# Reshaping a minibinder against a bacterial L,D-transpeptidase

The target, a bacterial L,D-transpeptidase: MDYETQEPQGTIVVDARHRFLYHVGGKGKATRYGTSVGKAGKTWSGEAVIGRMAKWPVWVPTPEHLAEIPNLAKHIHGMPGGPSNPMGARALYLYQGDVDTVYRIHGTHDIKLIGRTATAGCFGLLNIDVIHLYDQVEIGTRVVVLPP

The starting design, a 94-residue minibinder: SDDDEEEEENEKFINKVMMEFEDELFRAIYAYDAKKVKELVEVFKVLFKLFKPYPVGQMRFKNLKGLLLYAIEKIVPDNPEVVSLLKEIIDLIN

In silico complex, binder last:
């Protein structure tokens, strides 16, 4: 689609306010994906790079998740990838230098979350969409999260 | 019990197989690769028969149906051959 930006080709631009994610293709074009935005994703903007990538990622519950759902304690060292894993089919881990920001672009199994505010996660795409994005990016890919 | 252990092993196997299948199918859809999608429809017919009796299989099929309806509307609406093939999967799930 048409997308005017100053960001170089290959950059991911996250528009959390409008719940879209763009992969800049050059010549005023980008691929647009619908996204969900979790509570963490509402409070952050800035620049990062993809520092780690994973297919069917392991998910480590936060202390907040463990307090609310004690049964997750069996996954304290990580939940394997699968349909109950909130990270879905892929995860792109955002870094600033060598520092893991803890922000993720990831998949989801729940089509109802796209275009809405989610209760968990950072920036979620449908699994079919995140699989496509994942194949188009690499470690070091620039990510810009626009101000809310 | 032994029933709980067998169900957990079936769930793990079904999830692994369906995850691999979905990876291939979703790549083929985005590539507009009708030949590969057609091959995967035949694979799905086998997986559907095998996994339909299990609750985890039924849940995987329900999730897949939603993503295929999304693909028909948003990803490949202008490709009748791929749309027809995805509808074959949806019809089986229905």
């Amino acid at each position: 689609m048409d997308y005017e930006t100053q960001e170089p080709q290959g950059t991911i631009v996250v528009d959390a306010r409008h719940r879209f994610l763009y992969h800049v293709g050059g010549k005023g074009k980008a691929t647009r994906y619908g996204t969900s935005v979790g509570k963490a994703g509402k409070t952050w903007s800035g620049e990062a790079v993809i520092g780690r990538m994973a297919k069917w990622p392991v998910w480590v519950p936060t202390p907040e998740h463990l307090a609310e759902i004690p049964n997750l304690a069996k996954h304290i060292h990580g939940m394997p990838g699968g349909p109950s894993n909130p990270m879905g089919a892929r995860a792109l881990y955002l870094y600033q230098g060598d520092v893991d920001t803890v922000y993720r672009i990831h998949g989801t199994h729940d089509i109802k979350l796209i275009g809405r505010t989610a209760t968990a996660g950072c920036f979620g795409l449908l699994n079919i969409d995140v699989i496509h994005l994942y194949d188009q990016v690499e470690i070091g890919t620039r990510v810009v999260v626009l101000p809310p | 019990s032994d029933d709980d252990e067998e169900e957990e092993e079936n769930e793990k196997f079904i999830n692994k197989v369906m995850m691999e299948f979905e990876d291939e199918l979703f790549r083929a859809i985005y590539a507009y690769d009708a030949k590969k999608v057609k091959e995967l429809v035949e694979v799905f017919k086998v997986l559907f028969k095998l996994f339909k009796p299990y609750p985890v299989g039924q849940m995987r099929f329900k999730n897949l149906k939603g993503l295929l309806l999304y693909a028909i509307e948003k990803i490949v609406p202008d490709n009748p051959e791929v749309v027809s093939l995805l509808k074959e999967i949806i019809d089986l799930i229905n």

The site on the target includes a hydrophobic patch, formed by Leu126, Ile128 and Ile131 and bordered by Asp129, His132 and Asp135. Nearby are the basic Lys55 and Arg90, and loops carrying Trp56, His109 and the stretch from Gly81 to Ser84. The binder meets this surface with its helices 1 and 3.

Every structure and change in binding described here is computed, not measured. Each candidate is built on, and compared with, the best design so far, called the baseline.

## 1. Positions 22, 23 and 30

The first candidate changes glutamate 22 to isoleucine, aspartate 23 to glutamine and tyrosine 30 to arginine, all in helix 1. Glu22 grazes the target's Trp56, while Asp23 hydrogen-bonds to that tryptophan and forms a salt bridge with target Arg90. Tyr30 rests against the target's Ile128, Asp129 and His132, hydrogen-bonding to the aspartate.

In our computational screen, these replacements are predicted to weaken binding greatly. No reliable arrangement of the complex emerges. Losing the salt bridge and the aromatic ring could both matter, but their effects cannot be separated.

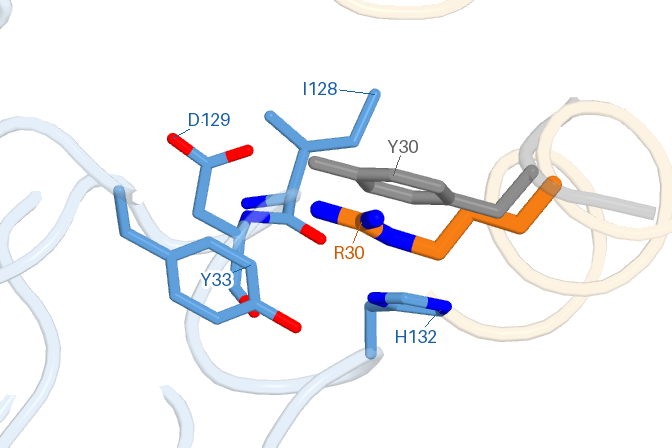
Tyrosine 30 (gray) to arginine (orange), overlaid on the baseline pose, with target Tyr33, Ile128, Asp129 and His132 in blue. Throughout, dashed lines are the polar contacts of just the one model drawn; the text goes by what most predictions agree on, which may be fewer bonds.

## 2. Positions 15, 26 and 75

This candidate changes asparagine 15 to serine, phenylalanine 26 to methionine and isoleucine 75 to asparagine. In helix 1, Asn15 touches target Pro83, and Phe26 covers target Asn127, Ile128 and Ile131. Ile75 reaches the same Ile128 from helix 3.

When these replacements are introduced, the predicted complex is much weaker. The binder cannot be placed with confidence, possibly because less nonpolar surface remains to cover the hydrophobic patch.

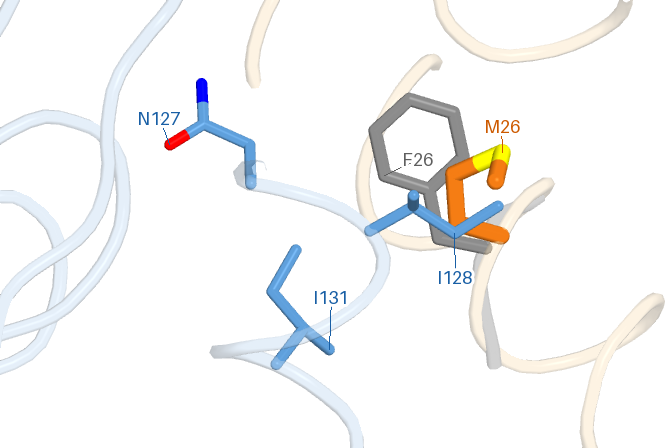
Phenylalanine 26 to methionine, overlaid on the baseline pose, with target Asn127, Ile128 and Ile131.

## 3. Positions 15 and 64

Here the replacements are asparagine 15 to aspartate and leucine 64 to methionine. Asn15 lies against target Pro83, whereas Leu64, in helix 3, has no consistent contact with the target.

What this pair does to predicted binding is strengthen it, and the candidate becomes the baseline. Asp15 still meets the proline and Met64 still lacks a steady partner, but the binder's Asn63 now touches target His109. A small shift in fit may be responsible, though neither replacement can take the credit alone.

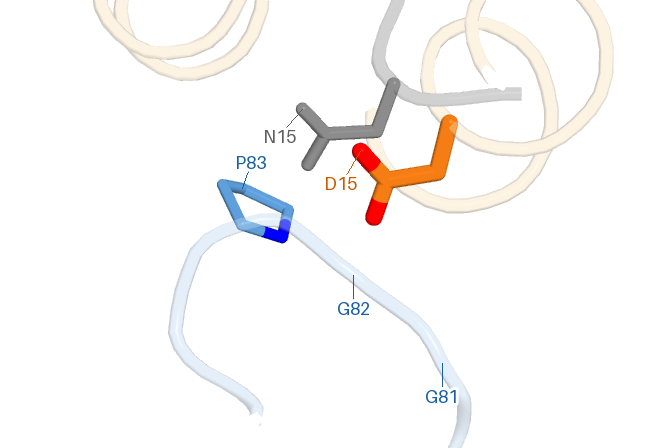
Asparagine 15 to aspartate, beside target Gly81, Gly82 and Pro83.

## 4. Position 60

The single replacement is arginine 60 to lysine. From helix 3, Arg60 leans on the target's Gly82 and Pro83.

Assuming the binder acquires this lysine, the complex is expected to be less stable. Lys60 keeps the proline contact but loses the glycine. Since both side chains are positive, arginine's longer reach and flat guanidinium group probably fit this loop better.

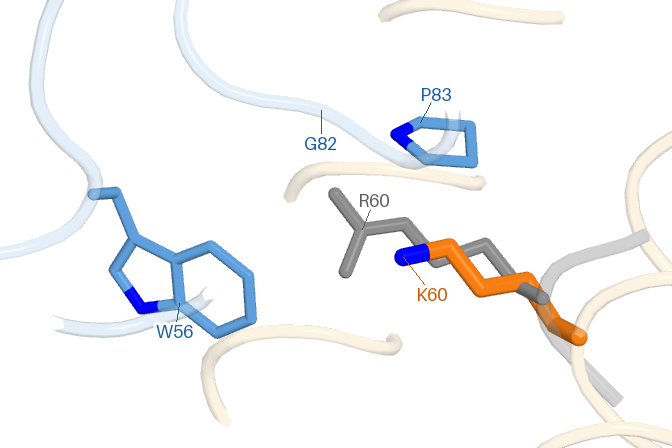
Arginine 60 to lysine, with target Trp56, Gly82 and Pro83.

## 5. Positions 26, 59 and 75

This candidate changes phenylalanine 26 to tyrosine, methionine 59 to phenylalanine and isoleucine 75 to lysine. Phe26 and Ile75 share the target's Ile128, and Met59 in helix 3 touches target Pro83.

All told, the variant is predicted to bind more weakly. Tyr26 and Phe59 keep their predecessors' partners. Lys75 trades hydrophobic packing for a salt bridge with target Asp129, while the binder's Tyr70 loses its packing and hydrogen bond to that aspartate. The lysine may be displacing a better interaction, although it is not tested alone.

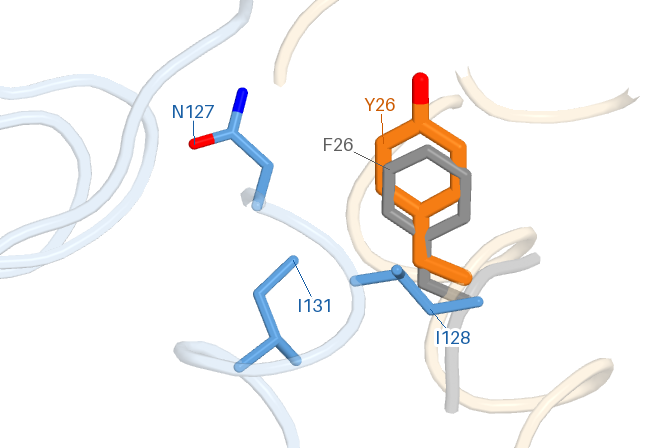
Phenylalanine 26 to tyrosine, with target Asn127, Ile128 and Ile131.

## 6. Positions 19 and 23

The replacements are methionine 19 to leucine and aspartate 23 to leucine. Both helix 1 residues contact target Trp56, and Asp23 also supplies the hydrogen bond to it and the salt bridge to target Arg90.

In our computational screen, the pair is predicted to weaken binding sharply, leaving no dependable pose. Leucine can make neither polar interaction, which is a likely cause, though Leu19 may contribute.

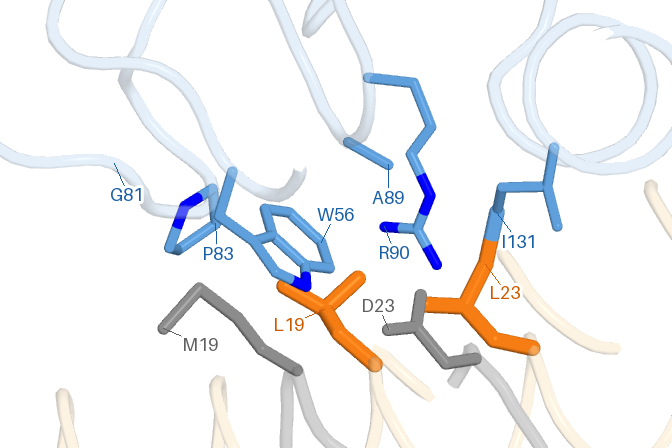
Methionine 19 and aspartate 23 to leucine, with target residues including Trp56, Pro83 and Arg90.

## 7. Positions 15, 22 and 27

This candidate changes aspartate 15 to glutamate, glutamate 22 to glutamine and arginine 27 to methionine. Asp15 meets target Pro83, and Glu22 brushes target Trp56. Arg27, also in helix 1, forms a salt bridge with target Asp135 while sitting near the target's positive Lys55 and Arg90.

When all three are introduced, the modelled complex is far weaker, and its geometry is uncertain. Methionine removes a possible repulsion, but it also removes the salt bridge, which may matter more. The other replacements cloud that reading.

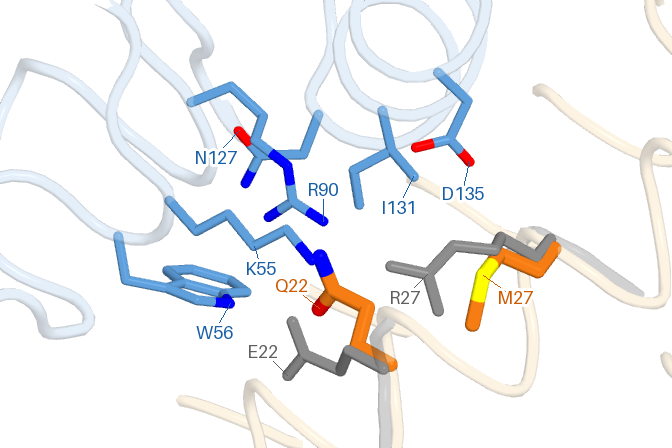
Arginine 27 to methionine and glutamate 22 to glutamine, overlaid on the baseline pose, with target Lys55, Trp56, Arg90 and Asp135.

## 8. Position 63

The replacement is asparagine 63 to glutamine, at the point where helix 3 touches target His109.

What glutamine does to computed binding is strengthen it, so it joins the baseline. Gln63 keeps the packing and adds a hydrogen bond to the histidine, presumably because an extra methylene brings its amide within reach. Elsewhere, binder Met19 gains target Gly82 and Pro83, binder Leu67 gains target Ile111, and binder Met59 leaves the proline.

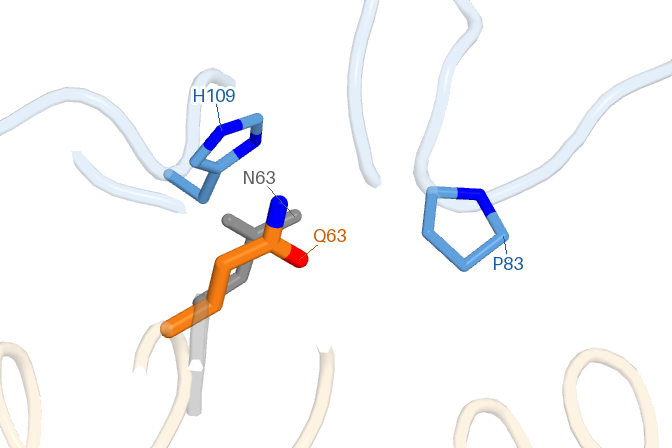
Asparagine 63 to glutamine, with target Pro83 and His109.

## 9. Position 27

This candidate changes arginine 27 to glutamate, reversing the charge that pairs with the target's Asp135 and lies near its Lys55 and Arg90.

Assuming the binder acquires this glutamate, the complex is expected to be much less stable. No trustworthy pose is found. Although an acid might seem suited to the two basic neighbors, the result suggests that the aspartate, which glutamate would repel, is the more important partner.

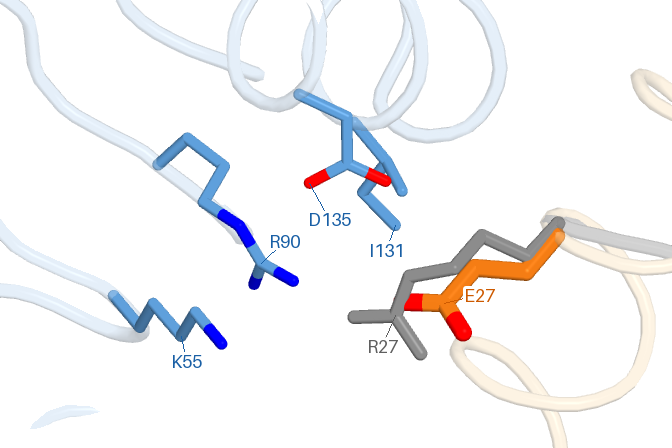
Arginine 27 to glutamate, overlaid on the baseline pose, with target Lys55, Arg90, Ile131 and Asp135.

## 10. Positions 23, 30 and 75

The replacements are aspartate 23 to glutamate, tyrosine 30 to histidine and isoleucine 75 to glycine. Asp23 links to target Trp56 and Arg90. Tyr30 hydrogen-bonds to target Asp129 and, like Ile75, covers target Ile128.

All told, the variant is predicted to bind far more weakly, with no clear placement. Glutamate keeps the charge but alters its reach, histidine is shorter than tyrosine, and glycine gives up packing and tends to destabilize helices. Any of these could be responsible.

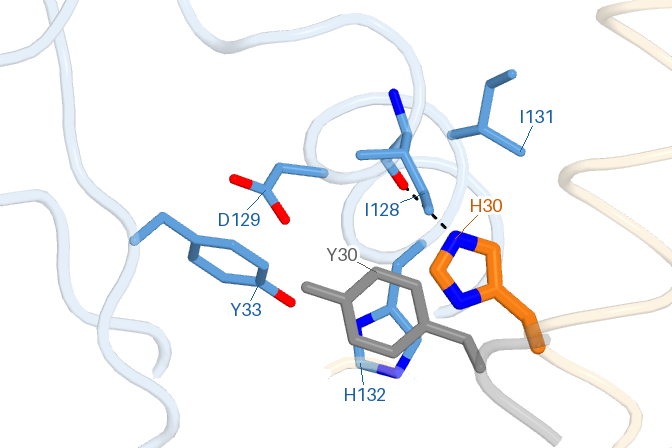
Tyrosine 30 to histidine, with target residues including Ile128, Asp129 and His132.

## 11. Positions 29 and 63

This candidate changes isoleucine 29 to alanine and glutamine 63 to lysine. Ile29 in helix 1 rests on target Ile128, and Gln63 hydrogen-bonds to target His109.

In our computational screen, the pair is predicted to weaken binding greatly. Ala29 makes no lasting contact. Lys63 still touches the histidine but hydrogen-bonds to the backbone of target Pro83 instead. Binder Met59 regains that proline, while binder Met19 loses both it and target Gly82. Thinner hydrophobic cover and the missing histidine bond are both plausible causes.

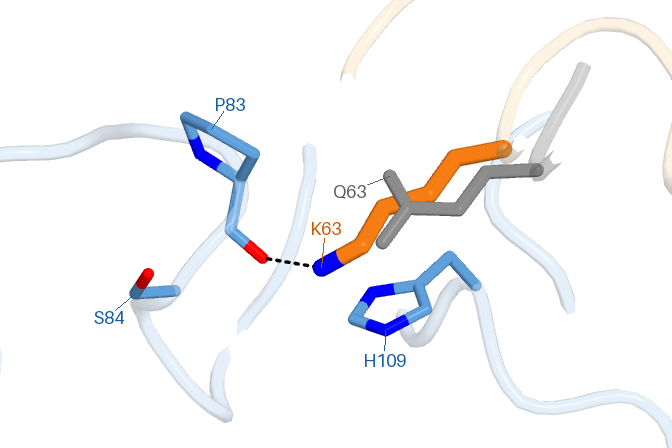
Glutamine 63 to lysine, with target Pro83, Ser84 and His109.

## 12. Positions 15, 19 and 26

The replacements are aspartate 15 back to asparagine, methionine 19 to histidine and phenylalanine 26 to tyrosine. Asp15 touches target Pro83, Met19 spans target Trp56, Gly82 and Pro83, and Phe26 covers target Asn127, Ile128 and Ile131.

When these are introduced, the predicted complex is tighter, and all three enter the baseline. Asn15 only skims the target loop, His19 lies against target Trp56 and Gly81, and Tyr26 keeps both isoleucines. The binder's Glu22 now settles against the tryptophan, and its Val56 and Met59 against the proline.

Better seating around these loops may explain the gain, but no replacement is isolated. Tyr26 also appears in candidate 5, with the opposite outcome, so its own effect remains unknown.

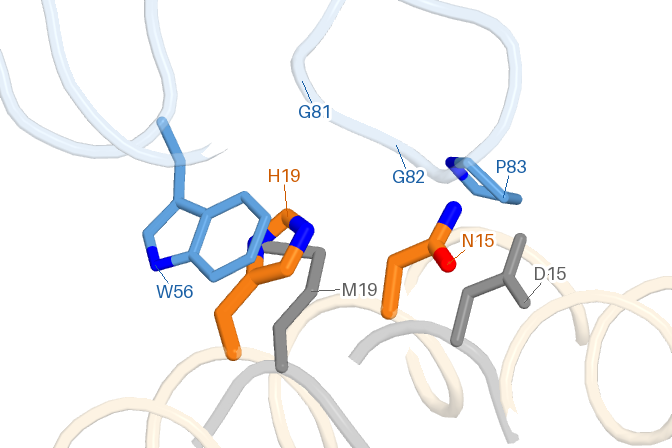
Methionine 19 to histidine and aspartate 15 to asparagine, with target Trp56, Gly81, Gly82 and Pro83.

## 13. Positions 60 and 66

This candidate changes arginine 60 to asparagine and glycine 66 to isoleucine, both in helix 3. Arg60 contacts target Pro83, and Gly66 just reaches target Ile111.

What the pair does to predicted binding is weaken it severely, and no convincing pose remains. Asparagine may be too short for the proline, and isoleucine may crowd a spot where glycine allows close approach.

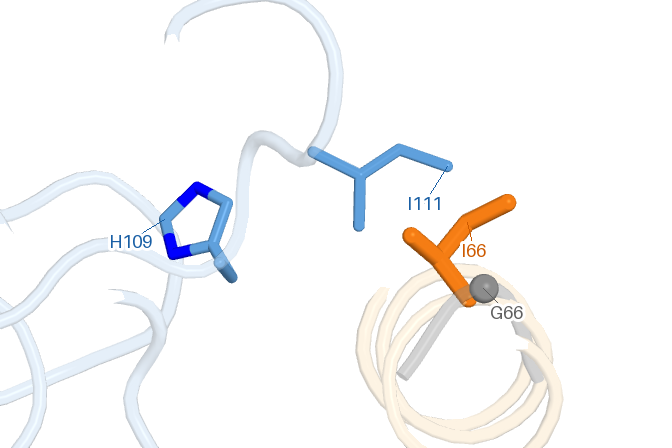
Glycine 66 to isoleucine, overlaid on the baseline pose, with target His109 and Ile111.

## 14. Positions 22, 30 and 66

The replacements are glutamate 22 to histidine, tyrosine 30 to phenylalanine and glycine 66 to serine. Glu22 rests on target Trp56, Tyr30 hydrogen-bonds to target Asp129, and Gly66 grazes target Ile111.

Assuming the binder acquires all three, the complex is expected to be far less stable. Its arrangement is unresolved. Phenylalanine lacks the hydroxyl for the hydrogen bond, a reasonable explanation that does not exclude the other two replacements.

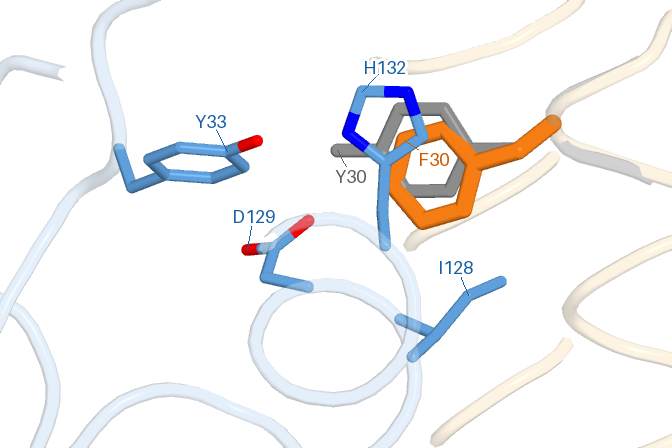
Tyrosine 30 to phenylalanine, overlaid on the baseline pose, with target Tyr33, Ile128, Asp129 and His132.

## 15. Position 19

This candidate changes histidine 19 to tyrosine. His19 lies against the target's Trp56 and Gly81.

All told, the variant is predicted to bind more weakly, so histidine stays. Tyr19 keeps both partners, adds target Gly82 and hydrogen-bonds to the backbone of both glycines. These richer contacts do not explain the loss.

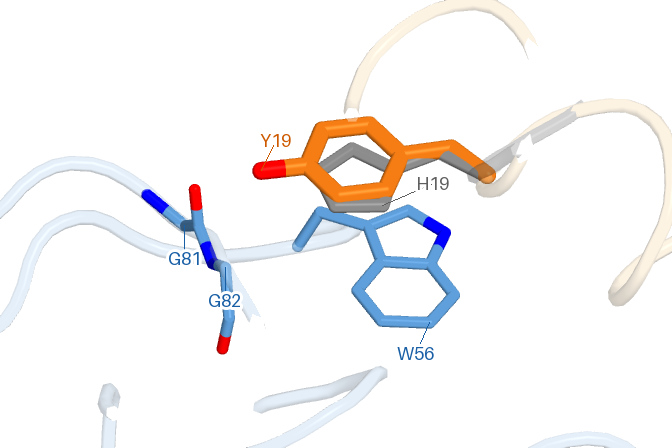
Histidine 19 to tyrosine, with target Trp56, Gly81 and Gly82.

## The resulting design and the target's preferences

Candidate 12 is the overall best, with far stronger predicted binding than the start. It differs from the start by carrying His19, Tyr26, Gln63 and Met64.

Its sequence: SDDDEEEEENEKFINKVMHEFEDELYRAIYAYDAKKVKELVEVFKVLFKLFKPYPVGQMRFKQMKGLLLYAIEKIVPDNPEVVSLLKEIIDLIN

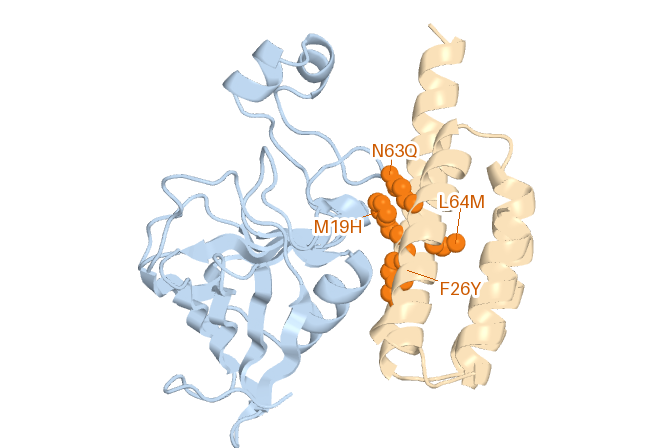
The final complex, with the target pale blue, the binder pale orange and the side chains that differ from the start as orange spheres.

The predictions favor a binder that covers the target's hydrophobic patch with large nonpolar or aromatic side chains at positions 26, 29, 30, 67, 70 and 75. Around it, they favor specific polar pairings from binder to target: Asp23 with Trp56 and Arg90, Arg27 with Asp135, Tyr30 and Tyr70 with Asp129, and Gln63 with His109. The binder's His19 and Glu22 sit against target Trp56, and its Val56, Met59 and Arg60 against target Pro83.

Single replacements give the clearest predicted preferences: histidine over tyrosine at binder position 19, arginine over glutamate at 27, arginine over lysine at 60, and glutamine over asparagine at 63. With less certainty, the combined replacements argue against altering the binder's Asp23 or Tyr30, enlarging its Gly66, shrinking its Ile29, or putting a small or polar residue at position 75.